Q: Which surface of the hemerythrin-like domain-containing protein from Acidihalobacter does this antibody Fv cover? Here are the two sequences, with residues numbered sequentially along each chain.
Target: MNHFDQAFLGEHREMEARLEGLEELAGGGHWDKAAEIVARQKAHLVHHIDVEERIVYPAFETVADDEGRRTLAFLRKRHQELPVFFDELADAVAAHDHQDVQDTLQTLLRIVADHHATEERDVFPLFEPESRLQAVGERAASELEGAV
Starting binder, heavy-chain then light-chain: VH: EVKLHQSGAELVNPGASVKISCKAPGYSFFGNIIEWVKQRPGHGLEWIGEIRPVTGNTNYNEKFKDKATFTADTSSNTAYMQLSSLTSDDSAVYYCAKSWGAYWGQGTTVTVSS VL: DIELTQSPSSMYASLGERVTITCKASQDILGKLNWFQQKPGKSPKTLIYHNYNLNDGVPSRFSGSGSGQDYSLIISSLEFEDMGIYYCLQEFLLRWTFGGGTKLELK

Folding the sequences together gives this model.
């Protein structure tokens, strides 16, 4: 597994796992812990989006055909929407509203799953070793990992 | 502009195999996804699956995982679908499509003789 | 699998009429819905991708609307060349499923 895949797939799997764990925490009444996890995952999301928007997506765009650029437009729109869904989840957690957490979390999980799957099929393979984008992929991976 | 060209009609015996080609002129290093679709009168359209020719990665509809096999030859810009163990239920028009359906091939009619 | 239910299965319409064809998904598909037209003996032609976007060469009288589970294809003013069968197609989680089709015939 190359450095780009290790960094970006790792972040995707971590986000998915942390979000899936929130249903149990809220169901058990662990609201302070749930709030901490939502805030931390939003911070990771914002950093992840920033690296993709500044480095990954522009690099992909340099080699994309028209259909690829149209897929990218859809992915960018999703990036604008995702932080809003995290805010809705945070509000539901702060309200200690079990049903709203469940409903909001299920919607967010569907959005995240589809967004990650689309990036992993259509975008990330172009940053593999021996590709024109290998060097840019290494820079993106280092920037992603550099957040503390 | 990309257009997809498929191989010609096939008349085949039950139990045989057939290999349908889908050629896209001007492939780039940007990976295209090639989708495969089956159309029968009265049964609508069915997604068979997809391949990314540059990597060889495939994703099959479970209904077709034991029926269809996708391959690609990037040097000729051609994707292939092999259908095995043919029965009358496999008689259909088969299409390839690029990406989200930006372009569709002209279709390949497969007829399995009785 | 996500099921798509198109309505109506067939219809007659007059030239110049506004035509609406609906597609209901069994689950929220997040706007990953496409519309295509197929004429007898011809390959499909994609009209709308990702619900709102016209494919190249498609007349502006075609548009998509909706979100979540409920989507519509709209032809603002029907022309003779618009006769054919219309299908919706969804791509959520990289899996394609199709609607059953809507046959549009001139009244």
């Amino acid at each position: 597994m190359n450095h780009f895949d290790q960094a970006f797939l790792g972040e995707h799997r971590e986000m998915e796992a942390r979000l899936e764990g929130l249903e149990e925490l809220a169901g058990g009444g662990h609201w302070d812990k749930a709030a901490e996890i939502v805030a931390r995952q939003k911070a990771h999301l914002v950093h992840h989006i920033d690296v993709e928007e500044r480095i990954v997506y522009p690099a992909f765009e340099t080699v994309a055909d028209d259909e690829g650029r149209r897929t990218l437009a859809f992915l960018r729109k999703r990036h604008q929407e995702l932080p809003v869904f995290f805010d809705e989840l945070a509000d539901a957690v702060a309200a200690h509203d079990h049903q709203d957490v469940q409903d909001t979390l299920q919607t967010l999980l569907r959005i995240v799953a589809d967004h990650h799957a689309t990036e992993e099929r259509d975008v990330f393979p172009l940053f593999e070793p021996e590709s024109r984008l290998q060097a840019v992929g290494e820079r993106a991976a280092s920037e992603l990992e550099g957040a503390v | 502009e990309v257009k997809l060209h498929q191989s010609g009609a096939e008349l085949v015996n039950p139990g045989a195999s057939v290999k349908i080609s889908c050629k896209a002129p001007g492939y780039s290093f940007f990976g295209n996804i090639i989708e495969w679709v089956k159309q029968r009168p009265g049964h609508g359209l069915e997604w068979i699956g997809e391949i990314r020719p540059v990597t060889g990665n495939t994703n099959y509809n479970e209904k077709f995982k034991d029926k269809a096999t996708f391959t690609a030859d990037t040097s000729s810009n051609t994707a292939y679908m092999q259908l095995s163990s043919l029965t009358s239920d496999d008689s259909a028009v088969y299409y390839c499509a690029k990406s989200w359906g930006a372009y569709w091939g002209q279709g390949t009619t497969v007829t399995v003789s009785s | 699998d996500i099921e798509l239910t198109q309505s109506p299965s067939s219809m007659y319409a007059s030239l110049g009429e506004r035509v609406t064809i609906t597609c209901k998904a069994s689950q929220d598909i997040l706007g990953k819905l496409n519309w295509f037209q197929q004429k007898p003996g011809k390959s499909p032609k994609t009209l709308i991708y990702h619900n709102y976007n016209l494919n190249d060469g498609v007349p502006s009288r075609f548009s998509g609307s909706g979100s979540g589970q409920d989507y519509s294809l709209i032809i603002s003013s029907l022309e003779f060349e618009d006769m054919g069968i219309y299908y919706c197609l969804q791509e959520f989680l990289l899996r394609w499923t199709f609607g059953g089709g809507t046959k549009l015939e001139l009244k």

A: It covers a mostly helical face that mixes charged and greasy residues. The heavy-chain lies over target V63, D65, E67, R121, D122 and L126, and the light-chain over target F74, R78, R110, I111, A113 and D114. Both chains reach target R70. Opposite charges meet throughout: heavy-chain E35 and E50 pair with target R121, heavy-chain K98 with target D65 and E67, and light-chain K32 with target D114. Everything said here about structure and binding comes from computational prediction, not from measurement.

Q: The first candidate has two changes: heavy-chain N to K at position 32, in CDR-H1, and light-chain Y to R at position 49, in the framework. N32 only grazes target D65, while Y49 rests on target R70 and hydrogen-bonds to it. Is the candidate predicted to bind better or worse?

A: Worse, apparently, and by a wide margin. No reliable pose emerges, so the new contacts can't be read. One possible reason is that R49 sets a positive charge against target R70, but the two changes aren't separated. The working design stays as it was.

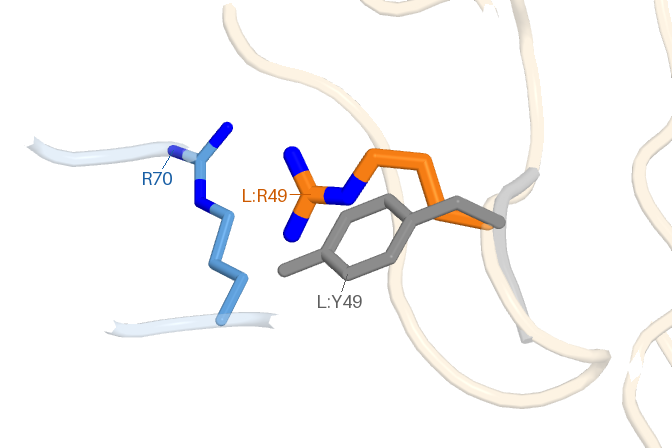
Light-chain Y to R at position 49 near target R70, with the old side chain in gray, the new one in orange and the target in blue, the variant laid onto the earlier design's pose. In every panel, a dashed line is a polar contact in that particular model; the text goes by what most predictions agree on, which may be fewer bonds.

Q: Next, heavy-chain G to S at position 31 in CDR-H1, with heavy-chain S to D at position 99 in CDR-H3. G31 hardly meets target L126, and S99 sits against target E67. Is this candidate expected to bind the target less or more avidly than the working design?

A: Less avidly, by prediction. S31 gains a hydrogen bond to target D65, and D99 a salt bridge with target R70. Yet D99 also lies close to target E67, and that clash of like charges may outweigh the gains. Neither change is isolated, and neither is kept.

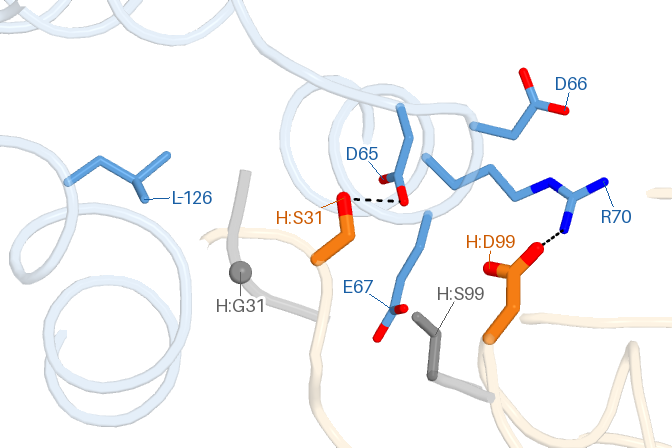
Heavy-chain G to S at position 31 and S to D at position 99, with target D65, D66, E67, R70 and L126.

Q: Now heavy-chain Y to Q at position 103 in CDR-H3, with light-chain F to Y at position 92 in CDR-L3. Y103 just brushes target E67; F92 lies against target R110 and D114. Classify the candidate as affinity-enhancing, affinity-reducing or neutral, as predicted.

A: Neutral, as modelled. Q103 still only brushes E67. Y92 keeps both of F92's contacts and adds a hydrogen bond to the backbone of target R110. The two aromatic rings are alike in size, which may be why little changes. The working design is unchanged.

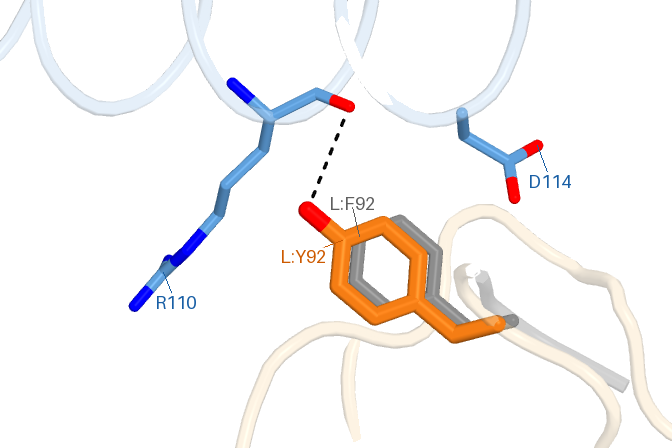
Light-chain F to Y at position 92, with target R110 and D114.

Q: Heavy-chain F to Y at position 30 in CDR-H1, together with heavy-chain K to S at position 98 in CDR-H3. F30 nestles against target V63 and L126, and K98 forms salt bridges with target D65 and E67. Would this candidate bind better or worse, by prediction?

A: Much worse, according to the models, which settle on no dependable pose. Serine has no charge to offer the two acidic residues, a likely part of the loss, though the pair of changes can't be untangled. Both are dropped.

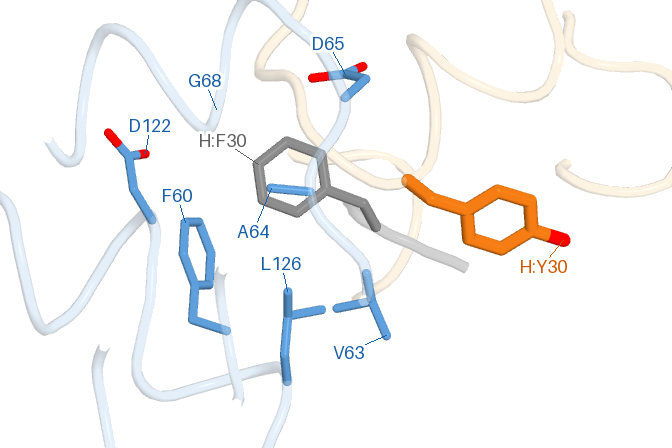
Heavy-chain F to Y at position 30 near target V63, D65, D122 and L126, the variant laid onto the earlier design's pose.

Q: Heavy-chain V to R at position 54 in CDR-H2, with light-chain F to L at position 92. V54 has no lasting contact with the target; F92 still covers target R110 and D114. Is the candidate predicted to bind less or more avidly?

A: More avidly, by prediction. L92 keeps both of F92's contacts, and R54 makes none that lasts. Elsewhere some contacts disappear, including the salt bridge from heavy-chain R52 to target D122, so the contacts don't explain the gain. Both changes are carried forward in the working design.

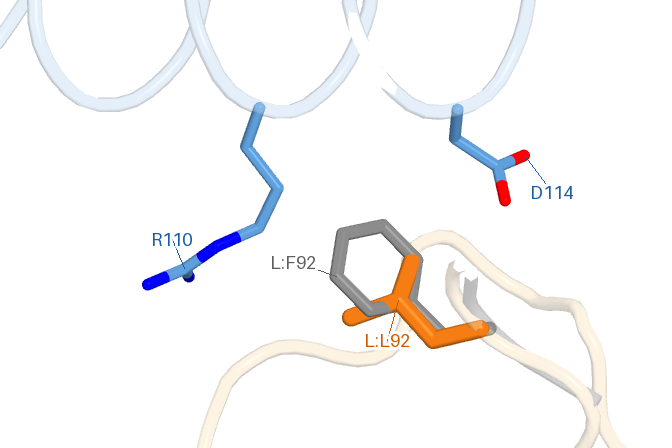
Light-chain F to L at position 92, with target R110 and D114.

Q: On that design, two CDR-H2 changes in the heavy-chain: E to R at position 50 and R to L at position 52. E50 lies against target R121 and forms a salt bridge with it. R52 hydrogen-bonds to the backbone of R121 and touches target P125. Affinity-enhancing, affinity-reducing or neutral, by prediction?

A: Affinity-reducing, strongly so in the predictions, with the pose too uncertain to interpret. R50 would put a positive charge where target R121 is already positive, which probably hurts, but L52 may contribute too. The working design stands.

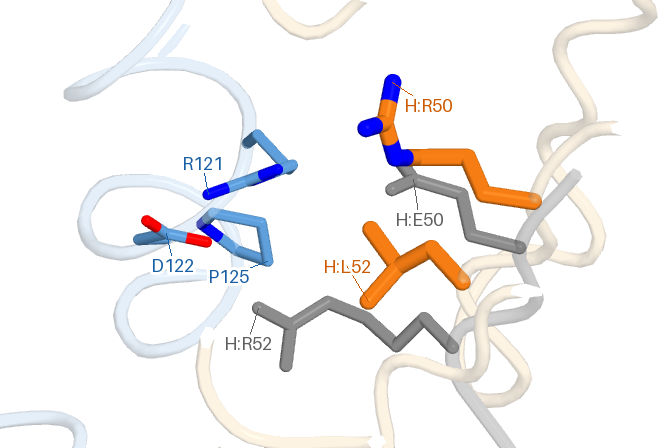
Heavy-chain E to R at position 50 and R to L at position 52, with target R121, D122 and P125.

Q: Heavy-chain S to D at position 99 returns, this time alone. In the working design S99 only skims target E67 and R121. Is the candidate expected to bind better or worse?

A: Worse, and the predicted drop is large. No trustworthy pose comes out. With nothing else changed, the loss belongs to D99, and repulsion from nearby target E67 is a plausible cause. S99 stays.

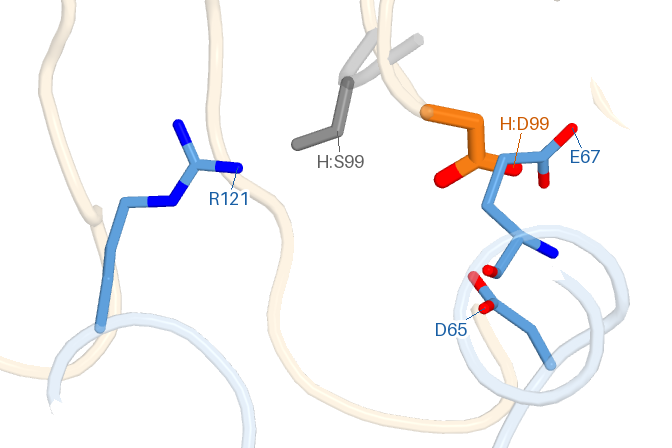
Heavy-chain S to D at position 99 near target D65, E67 and R121, the variant laid onto the earlier design's pose.

Q: Heavy-chain E to D at position 50, plus light-chain L to I at position 92. E50 rests on target R121 and is salt-bridged to it; L92 covers target R110 and D114. Less or more avid binding, by prediction?

A: Less avid, the models suggest. D50 keeps the salt bridge but loses the packing against R121, and I92 keeps D114 but loses R110. Aspartate is shorter than glutamate, which may explain the thinner contact. The two changes share the blame, and neither is adopted.

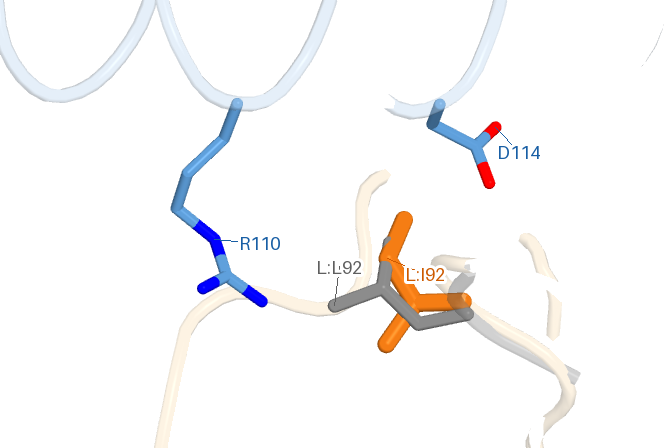
Light-chain L to I at position 92, with target R110 and D114.

Q: Light-chain K to R at position 32, in CDR-L1. K32 lies along target F74 and D114, forms a salt bridge with D114 and hydrogen-bonds to target T118. How would you classify this candidate's predicted affinity?

A: Neutral, by prediction. R32 reproduces every one of those contacts, as might be expected when one positive side chain replaces another. K32 remains in the working design.

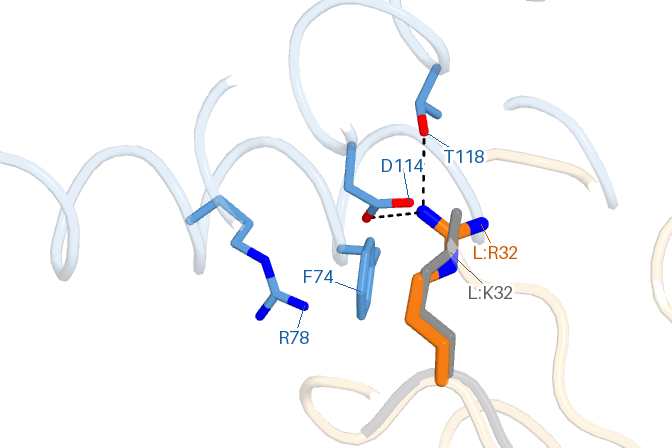
Light-chain K to R at position 32, with target F74, R78, D114 and T118.

Q: Heavy-chain F to Y at position 30, with light-chain Y to K at position 49. F30 now touches only target L126, and Y49 sits on target R70. Better or worse binding, by prediction?

A: Far worse, as computed. Y30 has no lasting contact. K49 gains a salt bridge with target E67, but heavy-chain K98 loses its own with that residue. So a new charge pair here replaces an old one, which may be why it brings no benefit. The changes aren't separated, and both are left out.

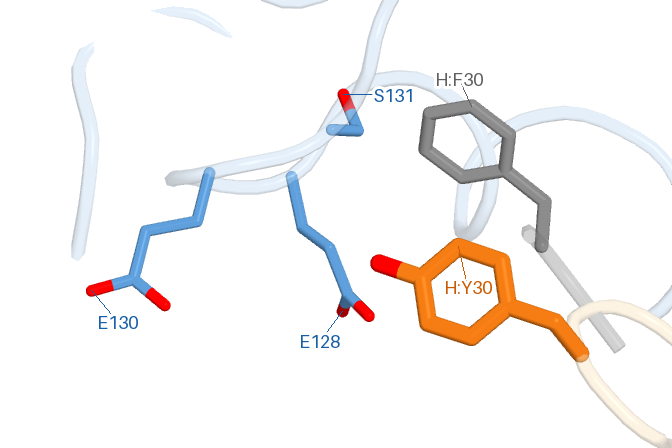
Heavy-chain F to Y at position 30, with target E128, E130 and S131, the old binder laid onto the new pose.

Q: Heavy-chain F to A at position 30, alone. F30 has that same contact with target L126. Is the candidate predicted to bind less or more avidly?

A: Less avidly, by a large predicted margin. A30 keeps no lasting contact, although heavy-chain S99 now packs against target E67 and hydrogen-bonds to it. Alanine is probably too small to replace the greasy ring. F30 stays.

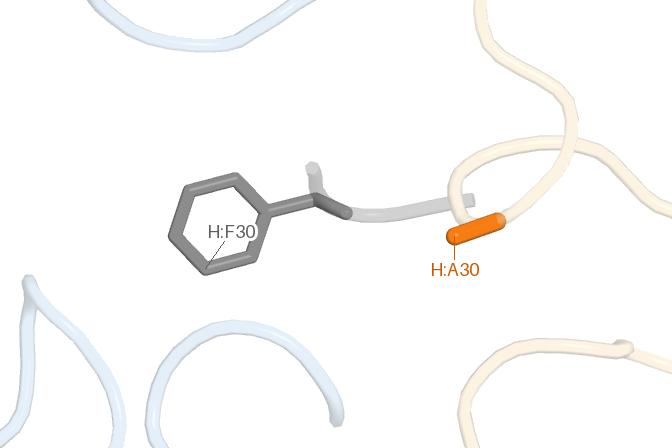
Heavy-chain F to A at position 30, the old binder laid onto the new pose, with no target residue close enough to be drawn.

Q: Light-chain Y to D at position 52, in CDR-L2. Y52 only grazes target K77. Affinity-enhancing, affinity-reducing or neutral, by prediction?

A: Affinity-enhancing, the predictions say. D52 makes no lasting contact, so the contacts don't account for the gain; a negative charge in the neighbourhood of positive K77 may help. D52 joins the working design.

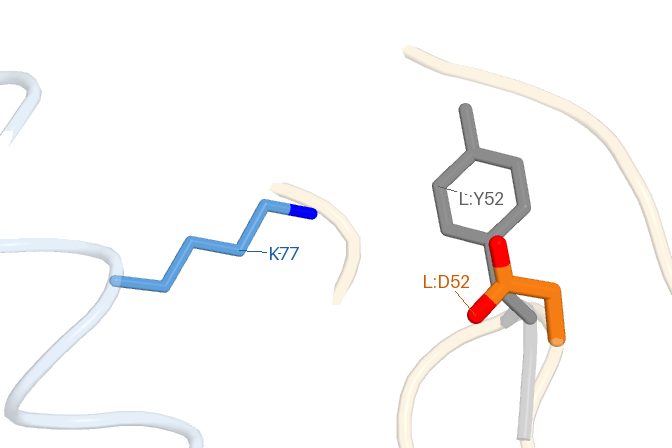
Light-chain Y to D at position 52, with target K77.

Q: Light-chain L to F at position 30, in CDR-L1. L30 rests on target R110 and I111, and its backbone hydrogen-bonds to target R78. Would the candidate bind better or worse, by prediction?

A: Better, as modelled. F30 keeps all of this and also reaches target F85 and T107, while light-chain Q27 now packs on R110. The larger aromatic side chain probably covers more of the greasy surface. F30 is carried forward.

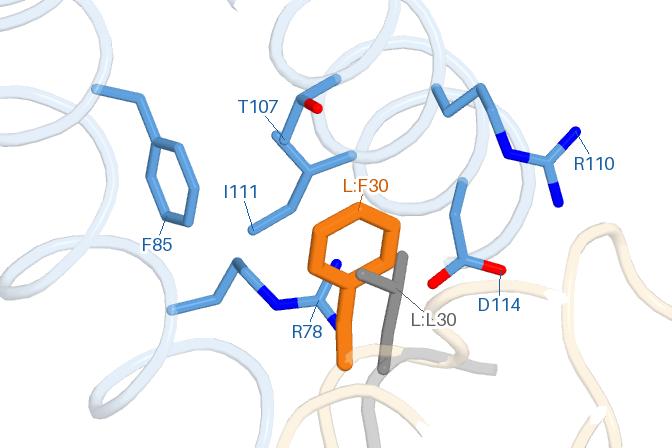
Light-chain L to F at position 30, with target R78, F85, T107, R110, I111 and D114.

Q: Heavy-chain R to Y at position 52 and R to G at position 54, both in CDR-H2. R52 hydrogen-bonds to the backbone of target R121 and packs on P125. R54 now hydrogen-bonds to the backbone of P125 and forms a salt bridge with target E128. Less or more avid, by prediction?

A: Less avid, with a large predicted loss. Y52 scarcely touches R121, G54 touches nothing for long, and the whole pose shifts. Losing the positive charge opposite E128 likely contributes, but the changes came together. Both arginines stay.

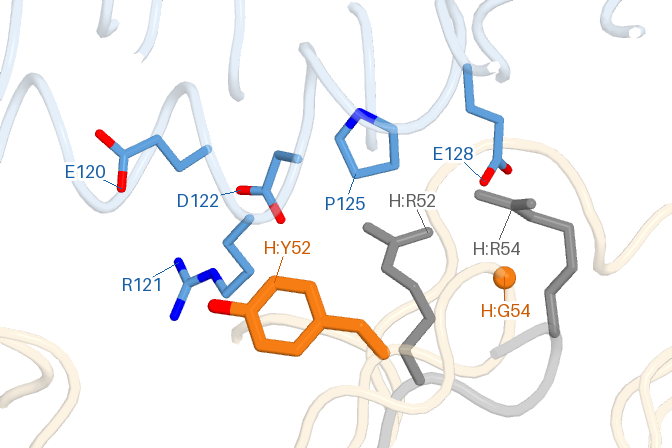
Heavy-chain R to Y at position 52 and R to G at position 54, with target R121, D122, P125 and E128.

Q: Light-chain F to H at position 30. F30 packs on target F85, T107, R110 and I111, with its backbone hydrogen-bonded to R78. How is this candidate's affinity classified?

A: Affinity-reducing, strongly, by prediction. H30 keeps the backbone hydrogen bond and I111 but loses the other three. Histidine is more polar than phenylalanine, so it probably suits this greasy pocket less. F30 remains.

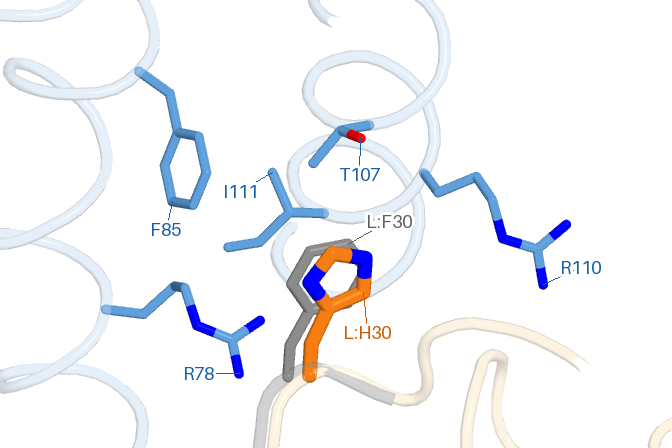
Light-chain F to H at position 30, with target R78, F85, T107, R110 and I111.

Q: Light-chain D to P at position 28, in CDR-L1. D28 barely meets target R110. Better or worse binding, by prediction?

A: Neither; it should be similar. P28 gains a backbone hydrogen bond to R110, with no predicted benefit. Since D28 did little here, there was probably little to lose. The working design keeps D28.

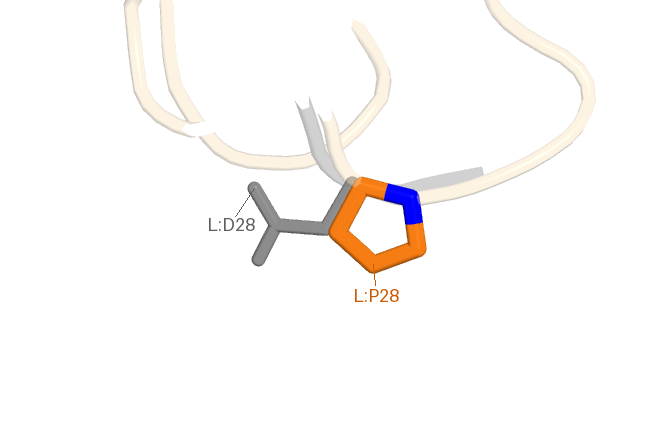
Light-chain D to P at position 28, with no target residue close enough to be drawn.

Q: Which design comes out best overall?

A: The one with heavy-chain V54R and light-chain L30F, Y52D and F92L. It is predicted to bind far better than the starting binder.
Final binder, heavy-chain then light-chain: VH: EVKLHQSGAELVNPGASVKISCKAPGYSFFGNIIEWVKQRPGHGLEWIGEIRPRTGNTNYNEKFKDKATFTADTSSNTAYMQLSSLTSDDSAVYYCAKSWGAYWGQGTTVTVSS VL: DIELTQSPSSMYASLGERVTITCKASQDIFGKLNWFQQKPGKSPKTLIYHNDNLNDGVPSRFSGSGSGQDYSLIISSLEFEDMGIYYCLQELLLRWTFGGGTKLELK

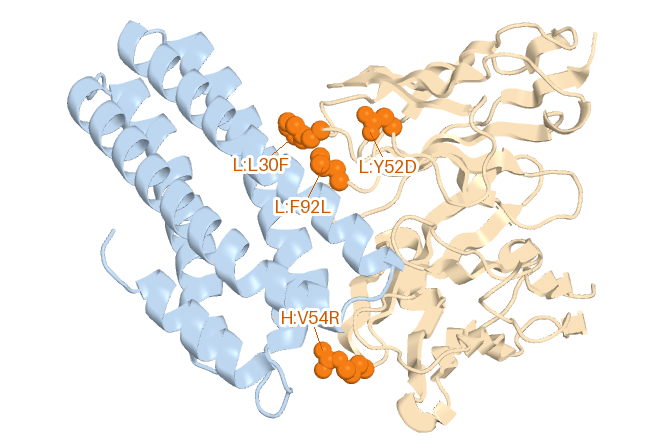
The whole final complex, with the target in pale blue, the binder in pale orange and the changed side chains as orange spheres.

Q: What, then, does this target want from a binder?

A: The predictions favor matching its charges and filling its greasy spots. Opposite target R121, heavy-chain position 50 favors glutamate: arginine and aspartate both came with losses, though never alone. Opposite target D114, light-chain position 32 needs a positive side chain, and lysine or arginine will do. Heavy-chain K98 faces acidic E67 and is best kept, though its removal was tested only alongside another change. Heavy-chain R52 and R54 also look worth keeping, with the same doubt.

For greasy contact, light-chain position 30 favors phenylalanine over leucine, and clearly over histidine. Heavy-chain position 30 favors phenylalanine: alanine fails alone, and tyrosine fails in both pairings. Light-chain position 92 accepts leucine, while isoleucine looks less suitable, though it was not tested alone.

Avoid aspartate at heavy-chain position 99, near target E67, and be wary of a positive residue at light-chain position 49, beside target R70. Light-chain position 28 is tolerant, and aspartate at light-chain position 52 is favored even without a lasting contact.